# Designing a minibinder for a Bacillaceae DUF1934 domain-containing protein

Target sequence: MNALHKNVSIELQTMIEEDGAKESNKQKHTGKYYKRNNLDVLTYEETSDDKSVIHNLITIQQNKVSIKRSGNVKMNQQFREGQITENVFYHPHGGIHMETYTETIHYQSNEESGSLTIDYKVKLNGQEERNQEIKLSFKEEESQ

Starting binder: MSYEDLSPDQRFALEVGRILAEMFRNFLRENPDASEEEIREMLRELGNIFYAMVSYLAPEVLKQ

The two are predicted to dock like this:
């Protein structure tokens, strides 16, 4: 990254809904925010149970978001508002084919903070569809 | 406990588990003479995939 960044606190809420039942999760992270022409980037790291580090890269463009996770395994999910995207996690003996239908993407940001909401549906290997939501907010940490 | 009693996160984790079981079945078909070490390595790789999927898409399972 050649651009200047800001250190940010990040709050991530995820939700799964199926058959009227809902389950949600909230995580807090610290990371870096890069605001560029037509492309905003968030990066943060998290530690898994086995002490390995997972690198998260979130890229946000008009009507398009990408979430990449890199740890023991690499995963990528792409969101394009109003469209179906397909992402495949490959293994030599098979794969997990994730079909994502993105209903809406709402993103607002300025130089110091922002919020992102994605409402979508997911199928794995053509199986039953689930409703999901990501809500992510971030704000600049005071100690810059 | 039946499938209908599971939370959305638990149902997702079971779906991932089912896919991984199919991968393991494919591995055994393709490697009928696999050693214990080869089987252990495959199981470790499947475990890494399971954790990666669940920690991202159904993280409440990891708290339950």
């Amino acid at each position: 990254m050649n651009a200047l960044h800001k250190n940010v606190s990040i709050e991530l809420q995820t939700m799964i809904e199926e058959d009227g039942a809902k389950e949600s999760n909230k995580q807090k992270h610290t990371g870096k925010y890069y605001k560029r022409n037509n492309l905003d980037v968030l990066t943060y790291e998290e530690t898994s149970d086995d002490k390995s580090v997972i690198h998260n890269l979130i890229t946000i463009q008009q009507n398009k978001v990408s979430i990449k996770r890199s740890g023991n395994v690499k995963m990528n999910q792409q969101f394009r508002e109003g469209q179906i995207t397909e992402n495949v996690f490959y293994h030599p003996h098979g794969g997990i084919h994730m079909e994502t239908y993105t209903e809406t993407i709402h993103y607002q940001s300025n130089e110091e903070s922002g919020s992102l909401t994605i409402d979508y549906k997911v199928k794995l290997n053509g199986q039953e569809e689930r409703n999901q939501e990501i809500k992510l907010s971030f704000k600049e940490e005071e100690s810059q | 406990m039946s499938y209908e009693d599971l939370s959305p996160d638990q149902r997702f984790a079971l779906e991932v588990g089912r896919i991984l079981a199919e991968m393991f079945r494919n591995f055994l078909r393709e490697n009928p003479d696999a050693s214990e070490e080869e089987i252990r390595e495959m199981l470790r790789e499947l475990g890494n995939i399971f954790y990666a999927m669940v920690s991202y898409l159904a993280p409440e399972v990891l708290k339950q």

All structures and outcomes here are computed predictions, not measurements.

## 1. M23D+I49V

Claim: M23D+I49V binds better than the starting design, our first incumbent. Agree or disagree?

Result: Disagree; predicted binding is far worse, with no reliable bound structure. Binder M23, on helix 1, originally rests against target G94, G95 and I96, while I49, on helix 2, meets target F89 and H91. Burying a charge or shrinking a hydrophobic side chain could each be costly.

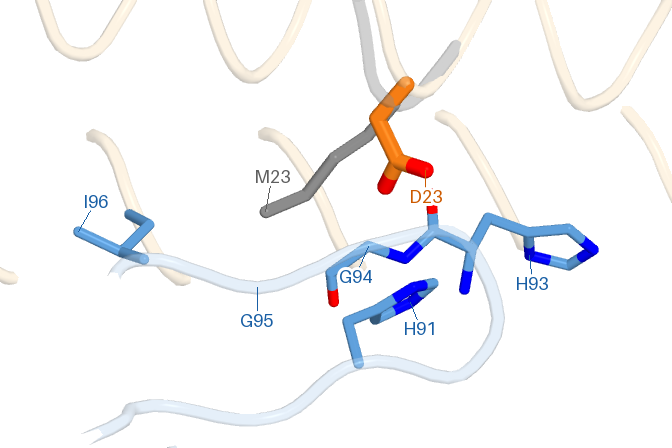
M23D overlaid on the earlier pose, with the old side chain gray, the new one orange, and target H91 and H93–I96 blue. Dashes in these pictures mark polar contacts in a single prediction; the description keeps to bonds found in a majority of the models.

## 2. P8Y+D9R

How does P8Y+D9R alter the interaction?

Result: The predicted interaction is greatly diminished, and the binder's placement becomes uncertain. In the incumbent's helix 1, P8 touches target I16, A21 and K22, and D9 touches target E23. The bulkier replacements may not fit, though neither can be singled out.

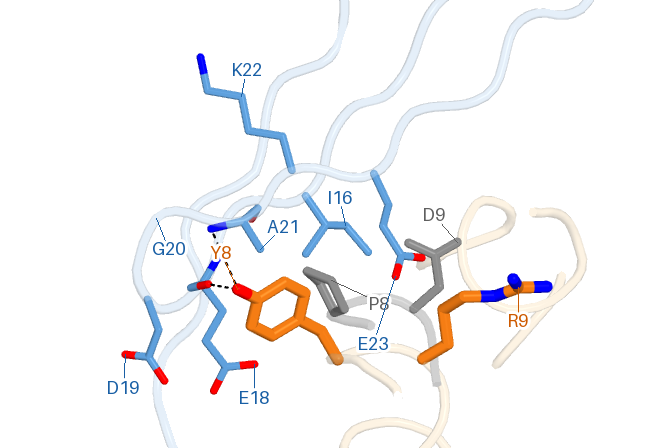
P8Y+D9R beside target I16 and E18–E23.

## 3. F12E

Does F12E raise, lower or preserve binding?

Result: It sharply lowers predicted binding, leaving no dependable pose. Binder F12, on helix 1, lies against target L124 and R130. Glutamate could in principle pair with that arginine, but apparently cannot replace the ring's packing.

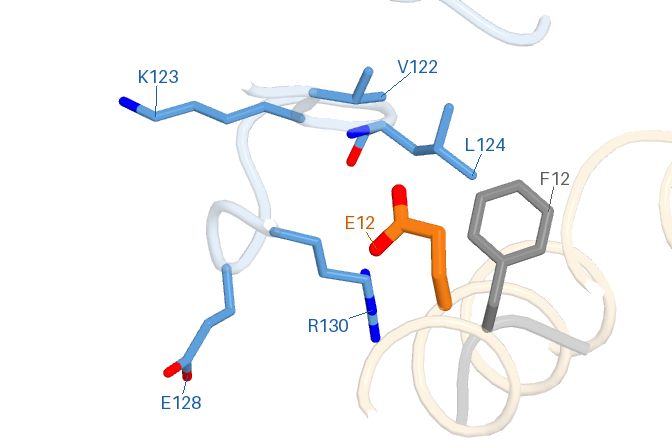
F12E overlaid on the earlier pose, near target V122, L124 and R130.

## 4. Y51S+A52T

Is complex formation favoured or disfavoured by Y51S+A52T?

Result: Disfavoured, in the prediction. On binder helix 2, serine loses Y51's contact with target S48, while T52 keeps alanine's partners, target V73 and M75. Either the missing ring or threonine's poor suitability for helices may contribute.

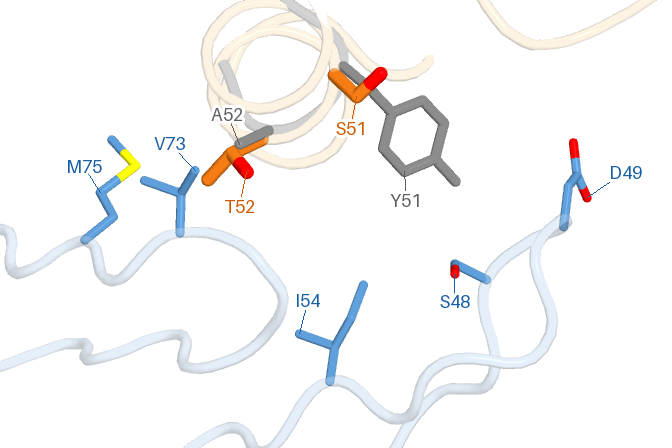
Y51S+A52T near target S48, V73 and M75.

## 5. P8M

Claim: P8M binds better than the incumbent. Agree or disagree?

Result: Disagree; it is predicted to bind worse. Methionine reaches target E17 and E18 and gains a backbone hydrogen bond to target E23. However, binder R11 loses its salt bridge to target D19, and binder D9 leaves target E23. Such losses may outweigh the gains.

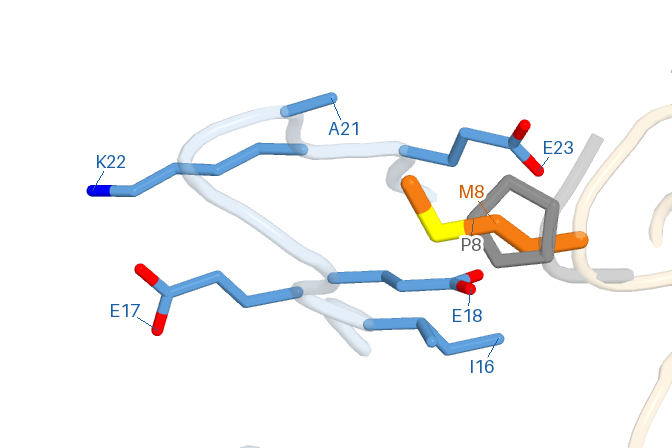
P8M beside target I16–E18 and A21–E23.

## 6. R18P

How does R18P alter the interaction?

Result: The modelled interaction is diminished. Neither residue steadily touches the target, but proline lacks a backbone amide hydrogen and probably distorts binder helix 1. Nearby, binder E15 loses contact with target L124.

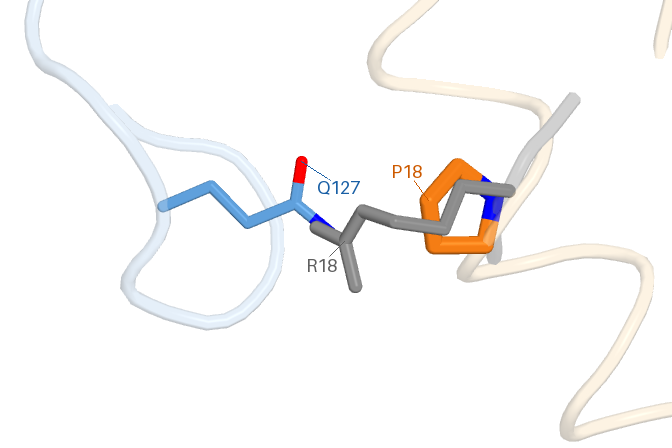
R18P with target Q127.

## 7. M23F

Does M23F raise, lower or preserve binding?

Result: It raises predicted binding, and this design becomes the incumbent. Phenylalanine keeps methionine's contacts with target G94–I96 and adds target H91 and H93. Glycines leave backbone accessible to a flat ring, and histidines offer aromatic partners, which may explain the gain.

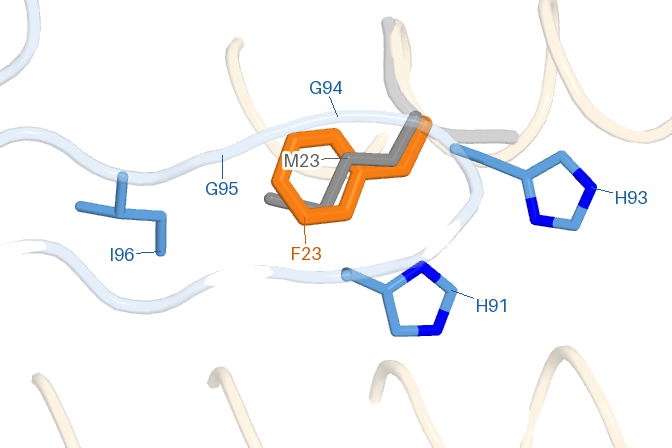
M23F beside target H91 and H93–I96.

## 8. A52I

Is complex formation favoured or disfavoured by adding A52I?

Result: Neither; predicted binding is about equal, so the M23F incumbent stays. Isoleucine retains target V73 and M75 and reaches target R69 and K74, while binder I49 loses target H91. Extra contacts need not bring a net benefit.

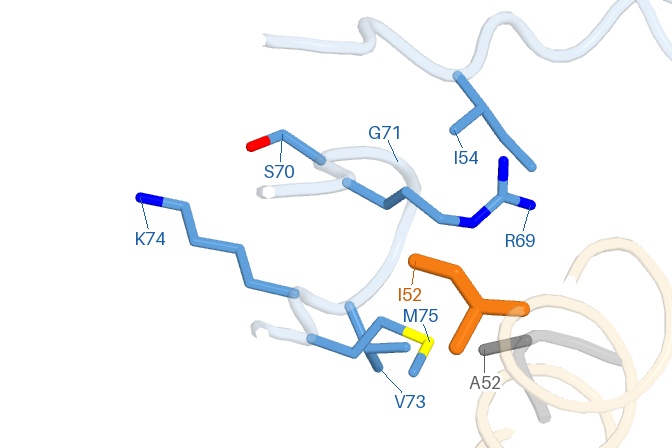
A52I near target R69 and V73–M75.

## 9. N48V+L57S

Claim: N48V+L57S binds better than the incumbent. Agree or disagree?

Result: Disagree; computed binding is worse. On helix 2, binder N48 meets target N72, and binder L57 has a backbone hydrogen bond to target Q132. Both replacements merely graze the target, and binder S55 loses its hydrogen bond to target R69, suggesting a more loosely seated helix.

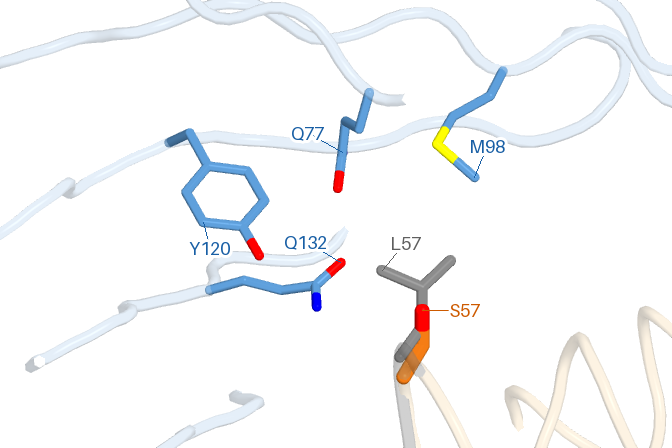
L57S near target Q77, M98, Y120 and Q132.

## 10. F12W

How does F12W alter the interaction?

Result: Predicted binding is essentially unaltered, and F12 stays. Tryptophan keeps target I16, L124 and R130, adds target V122 and hydrogen-bonds to target Q132, while binder L57 loses its own bond there. Together with F12E, this suggests that aromatic packing matters and either ring serves.

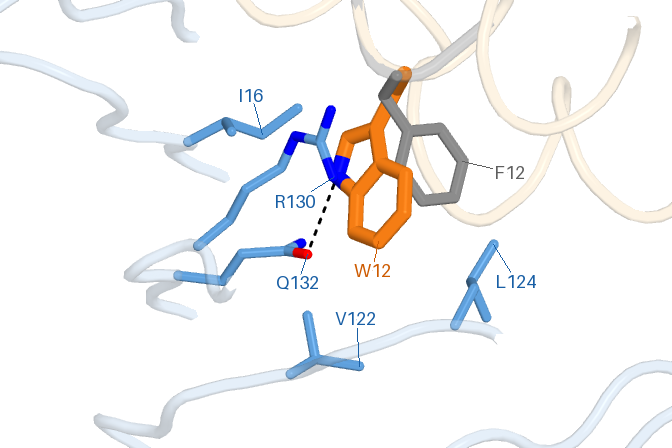
F12W among target I16, V122, L124, R130 and Q132.

## 11. M42K

Does M42K raise, lower or preserve binding?

Result: It greatly lowers predicted binding. Binder M42, on helix 2, sits against target H91 and H93, whereas lysine finds no lasting partner. Binder F23 also loses its packing with H93, and binder N26 its hydrogen bond to that residue's backbone. A charge here seems to unsettle the whole patch.

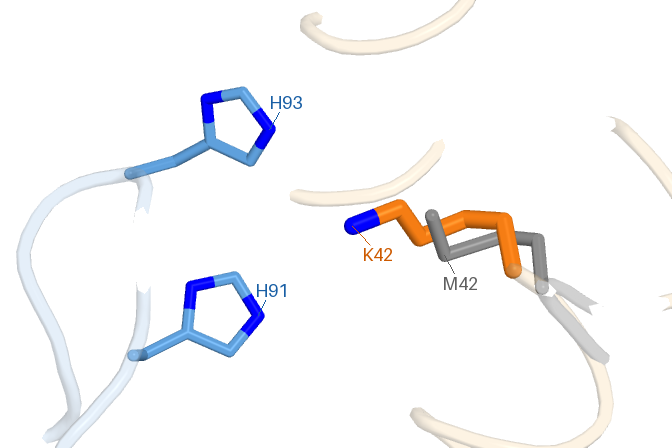
M42K near target H91 and H93.

## 12. Y3F

Is complex formation favoured or disfavoured by Y3F?

Result: Neither; the prediction hardly changes, and Y3 stays. This binder loop residue only brushes target E18 and R130, and phenylalanine makes no persistent contact. The hydroxyl appears dispensable.

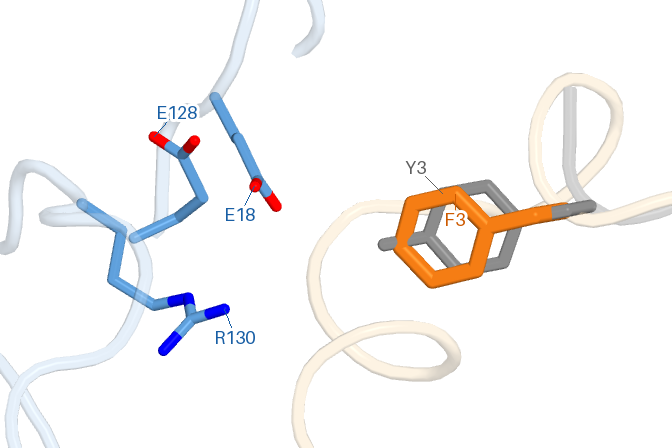
Y3F with target E18, E128 and R130.

## 13. E45H+M53I

Claim: E45H+M53I binds better than the incumbent. Agree or disagree?

Result: Disagree; it is expected to bind worse. On binder helix 2, H45 retains a hydrogen bond to target H91. Binder I53 keeps target I96 but trades M75 and L124 for F89, while binder I49 loses target F89 and H91. Disturbed hydrophobic packing is a plausible cause, although neither mutation is tested alone.

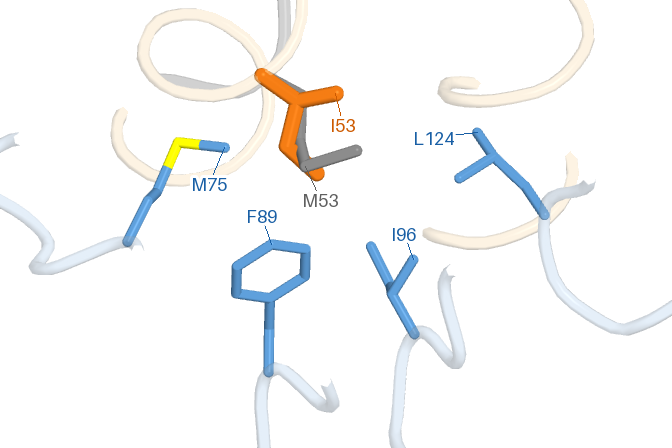
M53I among target M75, F89, I96 and L124.

## 14. I19E+E30Q

How does I19E+E30Q alter the interaction?

Result: The computed interaction is severely diminished, with no trustworthy complex. On the incumbent's helix 1, I19 contacts target L124 and N125, and E30 hydrogen-bonds to target H93. Glutamine can still form hydrogen bonds, so charge beside the leucine is the likelier problem, but this remains an inference.

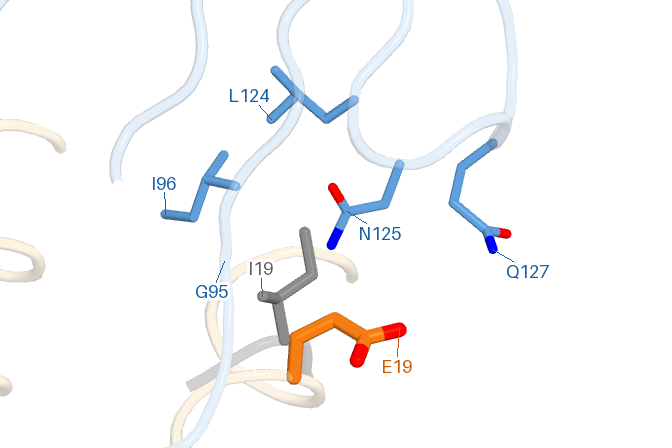
I19E overlaid on the earlier pose, near target I96, L124 and N125.

## 15. Y56S

Does Y56S raise, lower or preserve binding?

Result: It roughly preserves predicted binding, and Y56 stays. This helix 2 tyrosine lies against target I67, R69 and Q77, hydrogen-bonding to Q77. Serine instead hydrogen-bonds to target R69 and touches target M75, which may compensate for the lost ring.

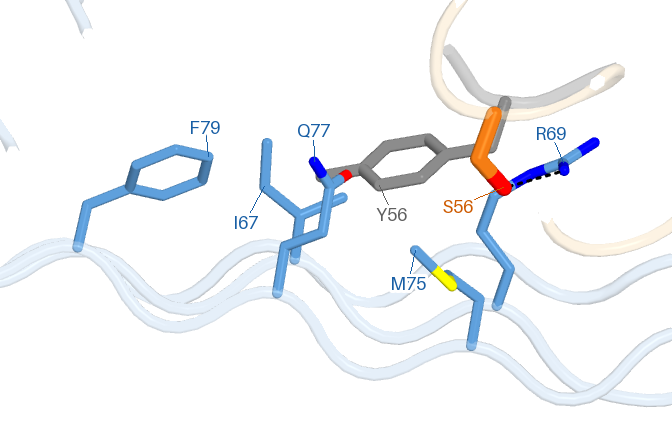
Y56S near target I67, R69, M75 and Q77.

## 16. A52F+M53F

Is complex formation favoured or disfavoured by A52F+M53F?

Result: Strongly favoured in the prediction, making this the new incumbent. Binder F52 keeps target V73 and M75 and adds I54, R69 and K74. Binder F53 keeps target M75 and I96, leaves L124, and gains V73, F89 and M98. The rings probably cover this largely hydrophobic sheet surface more fully, though the credit belongs to the pair.

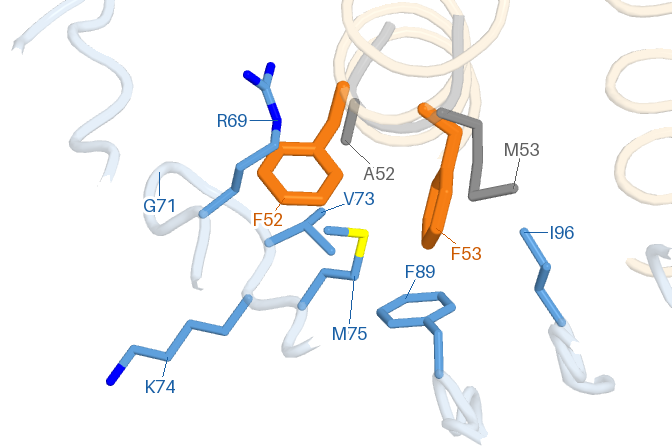
A52F+M53F against target R69, V73–M75, F89 and I96.

## What this target wants

The best design is M23F+A52F+M53F, predicted to bind far better than the start.

Final binder: MSYEDLSPDQRFALEVGRILAEFFRNFLRENPDASEEEIREMLRELGNIFYFFVSYLAPEVLKQ

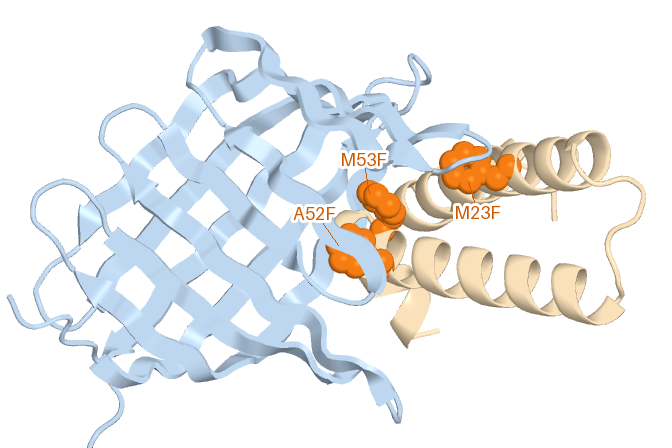
The final complex, with the target pale blue, the binder pale orange and the M23F+A52F+M53F side chains as orange spheres.

The predictions favour large hydrophobic side chains laid across the target's strands. On binder helix 2, that means F52 and F53 together, over target V73, M75, F89 and I96. On helix 1, it means F23 against target H91 and H93–G95, and an aromatic residue at 12 beside target L124 and R130. They also favour keeping binder P8 and M42 and, less certainly because the evidence comes from paired mutations, hydrophobic I19, I49 and L57. Binder positions 3 and 56 tolerate the replacements tried.

The predictions argue against proline within helix 1 and against charges at packing positions: binder 12 and 42, and probably 19 and 23.